Researcher: The target is the RimJ/RimL family protein N-acetyltransferase from Rhizobium rhizoryzae.

Target sequence: MSMIAEPEVFRFLAGRPLNEKEAWSRLLMYMGHWSAYGYGFFAVFDRATGDYLGETGLAQFRRGIGSAFDDLDEAGWVFTRRAHGRGIAYEAASAVHVWYEQRWPKPTYCLVPAENPPSFRLADKLGYRKREDIQVMDDVTLMERDHS

Starting minibinder: MFYIIIFFGPLLAALFGNPEVMKELRQKFKKFMKKLPKGEEFDEEGEEKFEKLNSEFMKELQELVKKYEEKKKQ

Here is the predicted structure of the unmutated complex.
């Protein structure tokens, strides 16, 4: 089972930031994903202030979960403190999911750490449901979304 | 009501692998990493500094994309 860090917020990675190698590799992976697949992660900005508010998208992370999920895209999101409590995460992630499923009408999944209630609530609002019958790794829940 | 702008990825896909873009990206990224708080010093003040630096870095990436999109139209 892979223990590779997720593309989520810096502050959720066991209290330590990514080192330079990890951060560079992640950035290149995001850019390459768009080039290779035509989709990936979007940056979210506040139109009024120009402030960066976070990022969200869907991508192939190749985590080795199992054949049922290895070809599905994984949804993820990370938002700054300024974006919390304003409905921004749902607005952005919902728009991205609508954009995605119009082009690739297939199920998607996400991985939510147990100590992250806001991400569970967001995933639930987006239509993800827990797959408790599947264990990915300790303290992480797999959730799956059917296409509509 | 506030507005949310979702972009970035499609424009970057057109420029991925361009040697001049990648050289500039690496220089901007290196500069960003030098400014970050060290991991053991990542308290509330360090978290606020990170968010500010990250926002600045993302704006620089946006400008880089715009610069090379304008070059392609020449």
């Amino acid at each position: 089972m892979s223990m590779i860090a997720e593309p989520e917020v810096f502050r959720f990675l066991a209290g330590r930031p990514l080192n330079e190698k990890e951060a560079w590799s992640r950035l290149l992976m995001y850019m390459g994903h768009w080039s290779a697949y035509g989709y990936g992660f979007f940056a979210v900005f506040d139109r009024a202030t120009g402030d960066y508010l976070g990022e969200t998208g869907l991508a192939q992370f190749r985590r080795g979960i199992g054949s049922a999920f290895d070809d599905l895209d994984e949804a993820g999101w990370v938002f700054t403190r300024r974006a919390h409590g304003r409905g921004i995460a749902y607005e952005a992630a919902s728009a991205v999911h609508v954009w995605y499923e119009q082009r690739w009408p297939k199920p998607t999944y996400c991985l939510v750490p147990a100590e992250n209630p806001p991400s569970f609530r967001l995933a639930d609002k987006l239509g993800y449901r827990k797959r408790e019958d599947i264990q990915v790794m300790d303290d992480v829940t797999l959730m799956e979304r059917d296409h509509s | 009501m506030f507005y949310i702008i979702i972009f970035f990825g499609p424009l970057l896909a057109a420029l991925f692998g361009n040697p001049e873009v990648m050289k500039e990206l690496r220089q901007k990224f290196k500069k960003f990493m030098k400014k970050l708080p060290k991991g053991e010093e990542f308290d509330e003040e360090g978290e606020e500094k990170f968010e500010k630096l990250n926002s600045e870095f993302m704006k620089e990436l946006q400008e880089l994309v715009k610069k090379y999109e304008e070059k392609k139209k020449q």

Modeller: Every structure and binding outcome here is computed rather than measured.

Researcher: Is binding lost with the binder replacements I6Y and G9F?

Modeller: No, it's predicted to be preserved. Loop residue I6 and first-helix G9 only graze the target, whereas Y6 rests on target F42, and F9 on target Y30, F42 and A43. Binder F16, meanwhile, leaves target G32. The added rings bring no net gain, so the starting design remains the parent, the best so far.

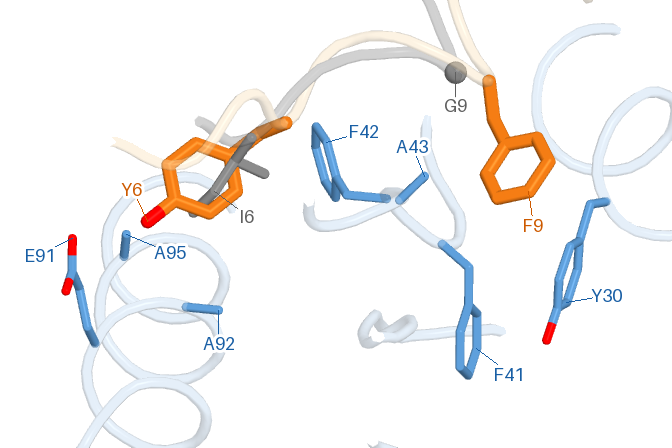
I6Y and G9F near target Y30, F42 and A43, with old side chains gray, new ones orange and target residues blue. Each close-up shows one of several predicted models, with close polar atoms joined by dashes; only those that persist from model to model count as bonds in the text.

Researcher: Do Y3E, F50R and Q62R strengthen the binder's hold?

Modeller: Yes, predicted binding strengthens, and all three enter the parent. In the binder's third helix, R62 lies against target F45, which Q62 only brushes, and R50 just reaches target P17. On the binder's strand, E3 sits near the like-charged target D46, so the gain may come despite that replacement.

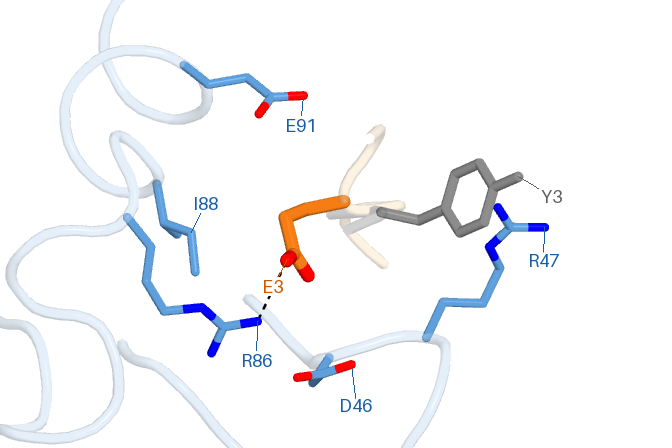
Y3E beside target D46 and R47.

Researcher: True or false: with F29I and F42D, the binder no longer binds as well as the parent.

Modeller: True, it's expected to bind less well, and both are dropped. In the parent, second-helix F29 contacts target E20, A23 and W24, while the binder's loop residue F42 meets target R16 and P17. Losing these aromatic surfaces may be the cause, but the variant can't be placed reliably, so its contacts are unknown.

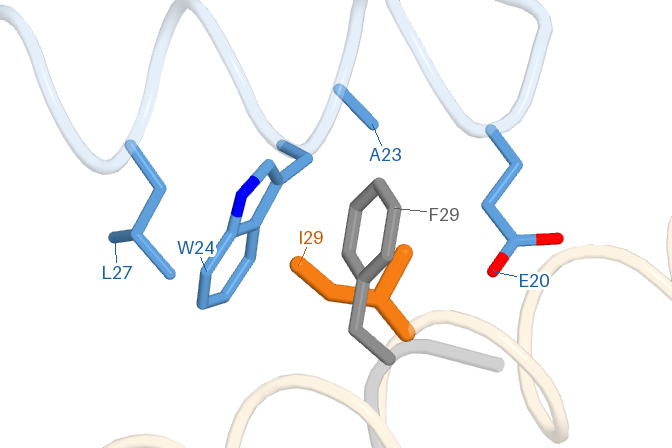
F29I near target E20, A23 and W24.

Researcher: Assess whether M33Y and N54M damage binding.

Modeller: They don't; modelled binding improves, and both are kept. In the second helix, M33 touches only target E20, while Y33 covers target N19, E20 and A23 and hydrogen-bonds to the backbone of L18 and E20. Third-helix M54 adds a nonpolar contact with target Y52. The binder also shifts position, so neither replacement can take sole credit.

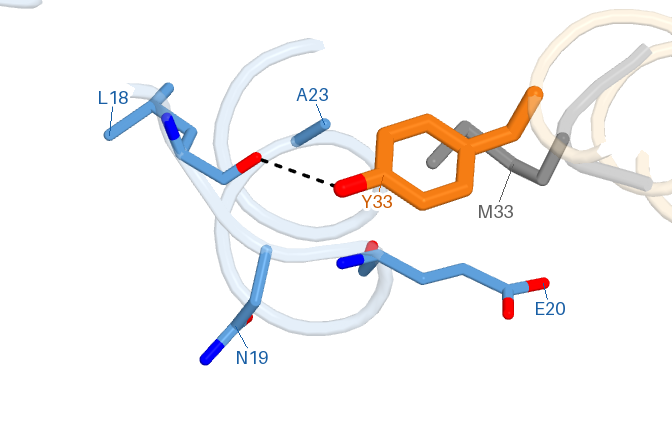
M33Y beside target L18, N19, E20 and A23.

Researcher: Is binding lost with F29L, Y33N and E47P?

Modeller: Yes, predicted binding declines sharply, so the parent stays. The replacements remove the rings lying against target N19, E20, A23 and W24, and proline may distort the third helix, where E47 sits near target E6. These are only inferences, as no dependable arrangement of the complex emerges.

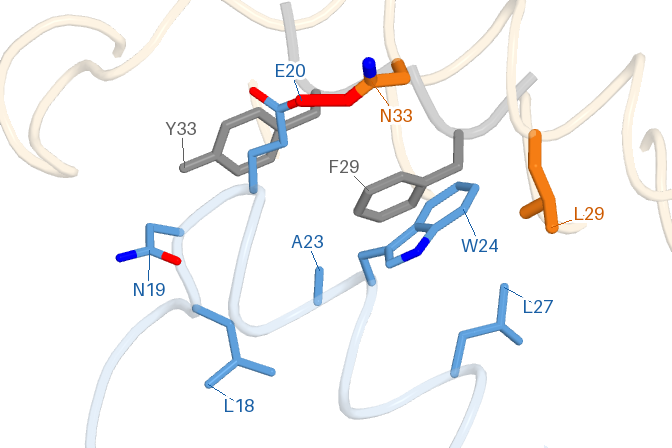
F29L and Y33N near target N19, E20, A23 and W24.

Researcher: Do F2L and R62M tighten the binder's grip?

Modeller: No, computed binding stays roughly where it was, and neither is adopted. Strand residue F2 nestles against target V44, I88 and E91, while L2 only skims target R47 and E91. M62 gives up the contact with target F45. The contacts don't explain why these losses cost so little.

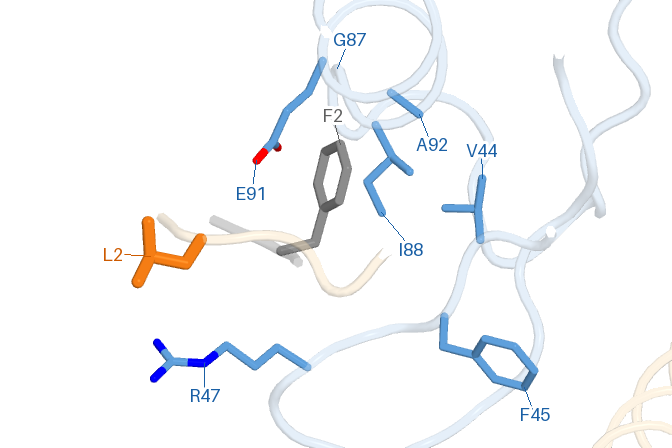
F2L among target V44, R47, I88 and E91.

Researcher: True or false: with I6N, L12A and E44D, the binder falls behind the parent.

Modeller: False; it's predicted to bind better, and all three carry forward. Binder N6 still meets target W34 and F42, and first-helix A12 still meets target M31. Third-helix D44 keeps the salt bridge to target R81 and now also presses against it. Binder F2 gains a backbone hydrogen bond to target R47, so a subtly better fit may be responsible.

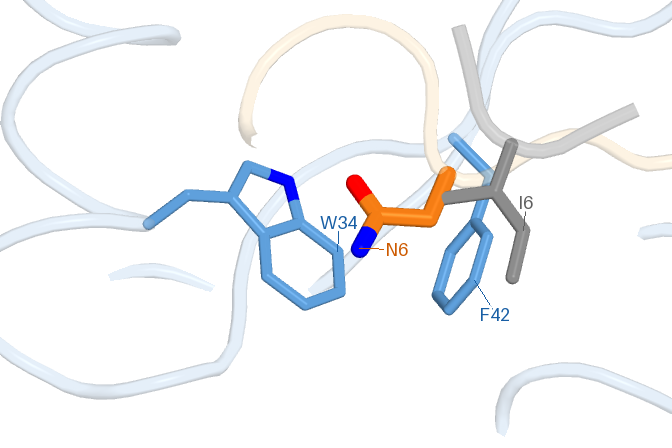
I6N beside target W34 and F42.

Researcher: Assess whether I5V, Y33M and D44E damage binding.

Modeller: They don't; modelled binding is stable, and the parent is unchanged. Strand residue V5 keeps the backbone hydrogen bond to target A43 and the contact with F45, and E44 keeps the salt bridge to target R81. M33 loses tyrosine's hydrogen bonds but still touches target E20, suggesting those bonds aren't essential.

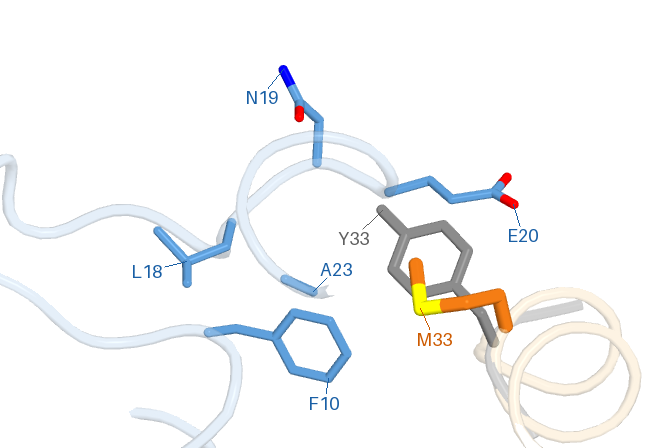
Y33M near target L18, N19 and E20.

Researcher: Is binding lost in the round with F2Y, D43G and E51I?

Modeller: No, it's expected to hold, though none is kept. Y2 stays on target V44 and I88 and hydrogen-bonds to E91. Third-helix I51 remains against target T80 but lacks glutamate's hydrogen bonds to the backbone of R81 and R82. Binder loop position 43 has no lasting contact either way. Gains and losses may cancel.

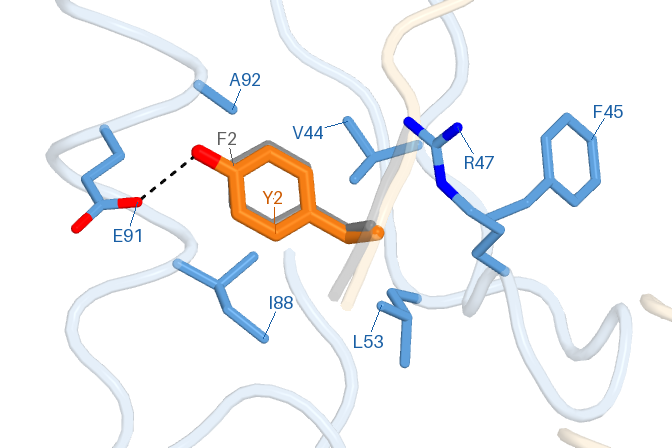
F2Y among target V44, I88 and E91.

Researcher: Do I4V and F32R strengthen binding?

Modeller: No, the prediction is about level, so the parent stands. On the strand, V4 reaches target F42 and A92 just as I4 does, so a slightly smaller hydrophobic side chain seems sufficient. Second-helix position 32 doesn't engage the target steadily with either residue, which probably lets it accept a charge.

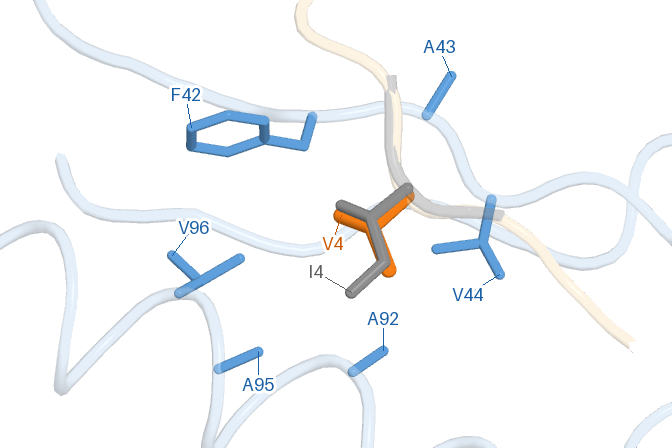
I4V near target F42 and A92.

Researcher: True or false: E40K and M58F leave the binder weaker than the parent.

Modeller: False; computed binding is better, and both join the parent. Third-helix F58 contacts target F45 and Y52, as M58 does, and a ring may suit those aromatic neighbours better. Binder F7 also gains target F45, and binder F16 gains target M31 and G32. Loop position 40 makes no persistent contact before or after, though its charge reversal could contribute.

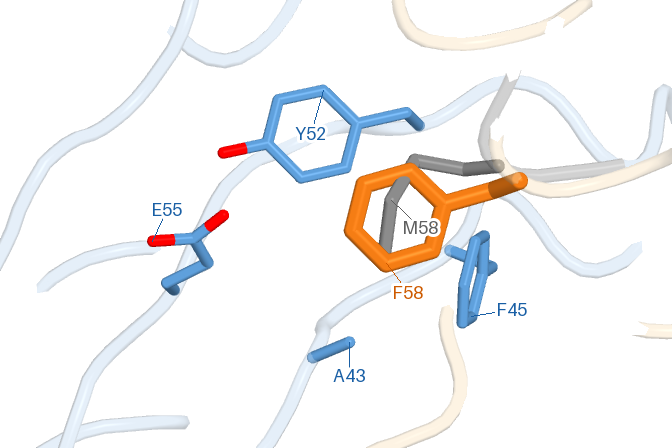
M58F beside target F45 and Y52.

Researcher: Assess whether G9R, E47L and F58W harm binding.

Modeller: They do; predicted binding suffers, and all are discarded. W58 keeps target F45 and Y52, R9 meets target W34 and hydrogen-bonds to the G38 backbone, and L47 leans on target R81. However, binder F7 slips off target F45, and binder F16 off target M31 and G32. Added bulk may be unsettling the fit elsewhere.

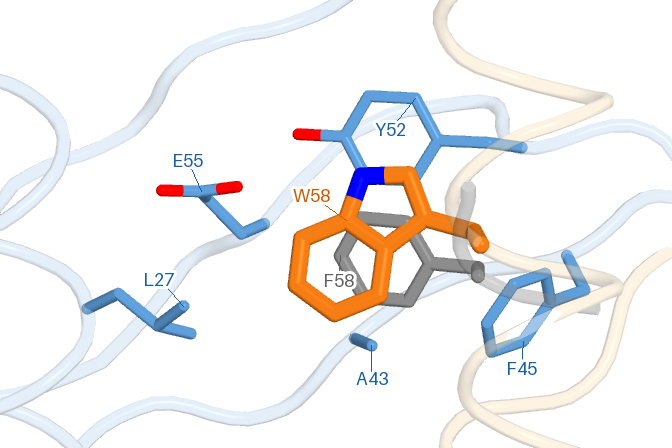
F58W near target A43, F45 and Y52.

Researcher: Is binding lost with F2A, L11E and S55T?

Modeller: Yes, modelled binding declines, and the parent stays. A2 still touches target I88 but loses V44 and A92. In the first helix, E11 gives up leucine's contact with target M31. Third-helix T55 keeps serine's hydrogen bond to the target Y52 backbone but leaves D51. Lost hydrophobic contact is a plausible cause, though no replacement is isolated.

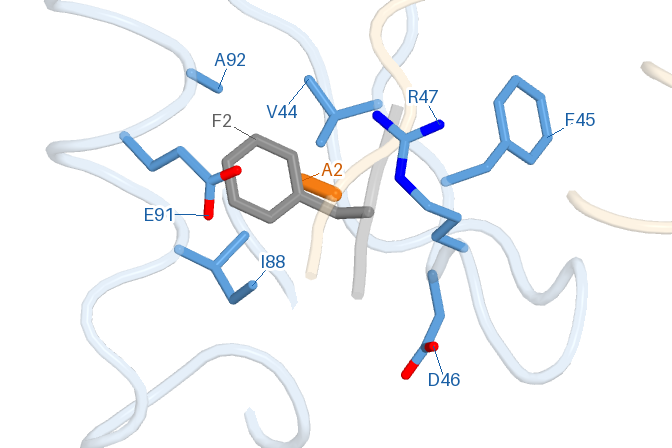
F2A among target V44, I88 and A92.

Researcher: Do L11R and F16Y improve the binder's hold?

Modeller: No, binding is predicted to weaken, so neither is kept. Loop residue Y16 covers target M31 and G32, as F16 does, but R11 and neighbouring A12 both lose target M31. Either charge at binder position 11 accompanies a decline, suggesting that this methionine prefers a nonpolar partner, although both rounds include other replacements.

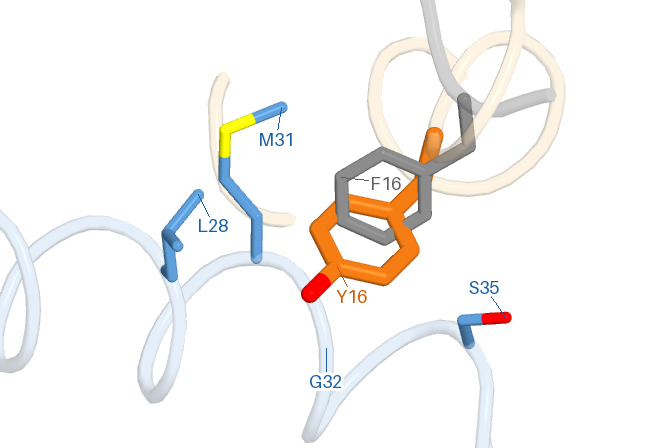
F16Y beside target M31 and G32.

Researcher: True or false: with E3I and A12Y, the binder no longer matches the parent.

Modeller: True, it's computed to bind less well, and both are set aside. I3 keeps the backbone pairing with target F45 but trades a salt bridge to R47 for simple contact. Y12 extends across target M31 to S35, while binder F7 loses target F45 and binder F16 loses target M31 and G32. The large tyrosine may crowd that surface.

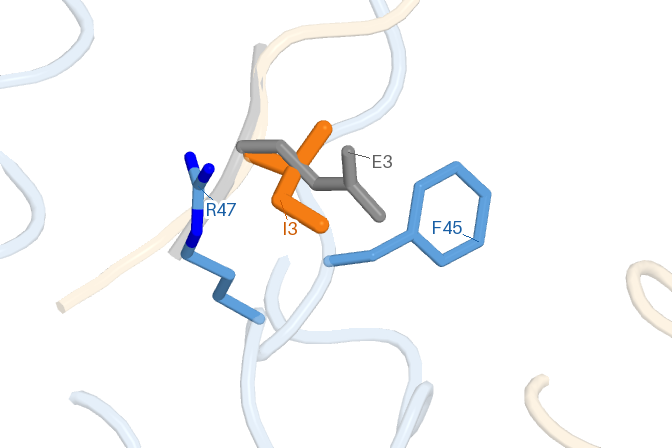
E3I beside target F45 and R47.

Researcher: Assess whether I4E, F16W and D44S damage binding.

Modeller: They do; expected binding suffers, and the parent is retained. E4 abandons target F42 and A92, a nonpolar patch that probably disfavours a charge, and S44 loses the salt bridge to target R81. W16 keeps target M31 and G32 and adds a hydrogen bond to S35, apparently too little to compensate.

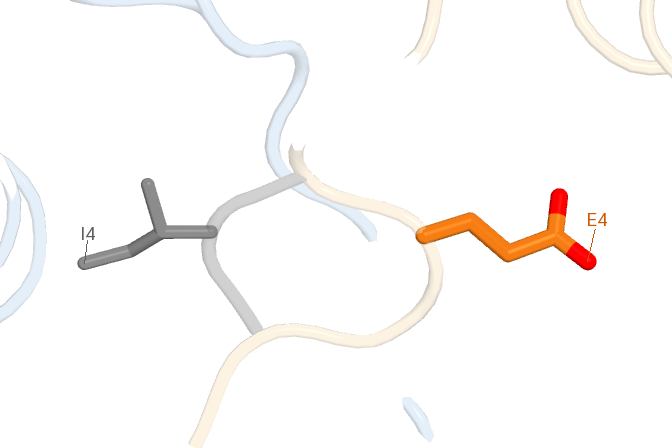
I4E with the old binder laid onto the new pose, and no target residue close enough to draw.

Researcher: Is binding lost with E3K, I5V and K30L?

Modeller: No, the prediction shows a gain, and all three are kept. K3 and V5 preserve the backbone pairing with target F45 and A43, and K3 lies along F45 in place of the salt bridge to target R47. Second-helix L30 settles against target E20, which K30 only grazes. I5V also appears in an earlier neutral round, hinting that the other two matter more.

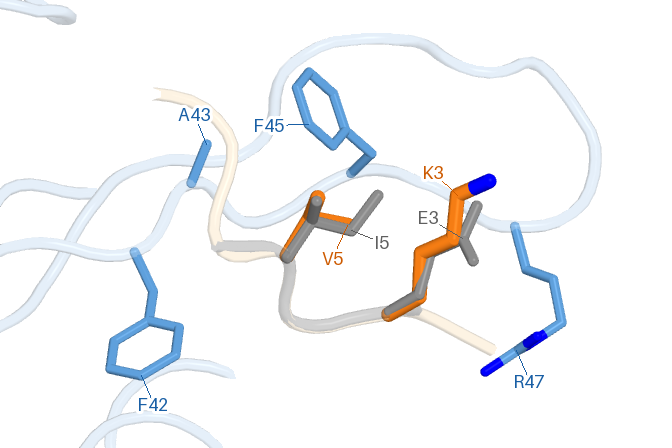
E3K and I5V along target A43, F45 and R47.

Researcher: Which design is best overall?

Modeller: That last one, with a confidently modelled interface and predicted binding far better than at the start.

Final sequence: MFKIVNFFGPLAAALFGNPEVMKELRQKFLKFYKKLPKGKEFDDEGEEKREKLMSEFFKELRELVKKYEEKKKQ

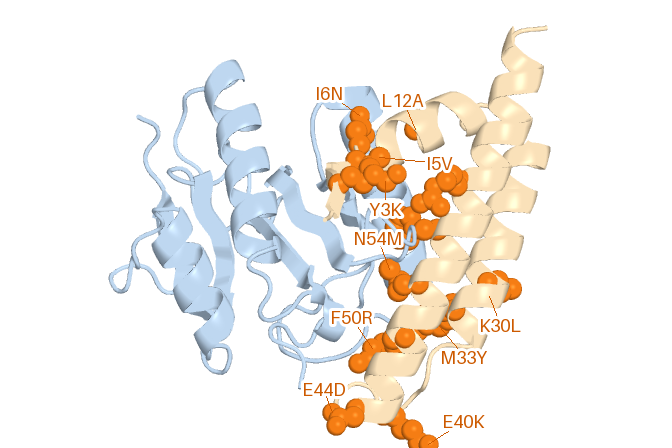
The whole final complex, with the target pale blue, the binder pale orange and side chains that differ from the start as orange spheres.

Researcher: What does this target want from a binder?

Modeller: The predictions favor a binder strand whose residues 1, 3 and 5 pair backbone to backbone with target R47, F45 and A43. Its position 2 suits a large hydrophobic side chain facing target V44 and I88, and position 4 suits isoleucine or valine facing target F42 and A92.

Around target M31, they favor nonpolar binder residues: F8, L11, F16 and a small A12. Along target E20, A23 and W24, they favor binder F29 and L30, with tyrosine or methionine at 33. In the binder's third helix, they favor an acid at 44 for target R81, with M54 against target Y52 and F58 against target F45 and Y52.

Because every round combines replacements, single-position preferences remain inferences. With that caution, the predictions argue against charges at binder positions 4 and 11, alanine at 2, serine at 44, removing the ring at 29, and oversized rings such as tyrosine at 12 or tryptophan at 58.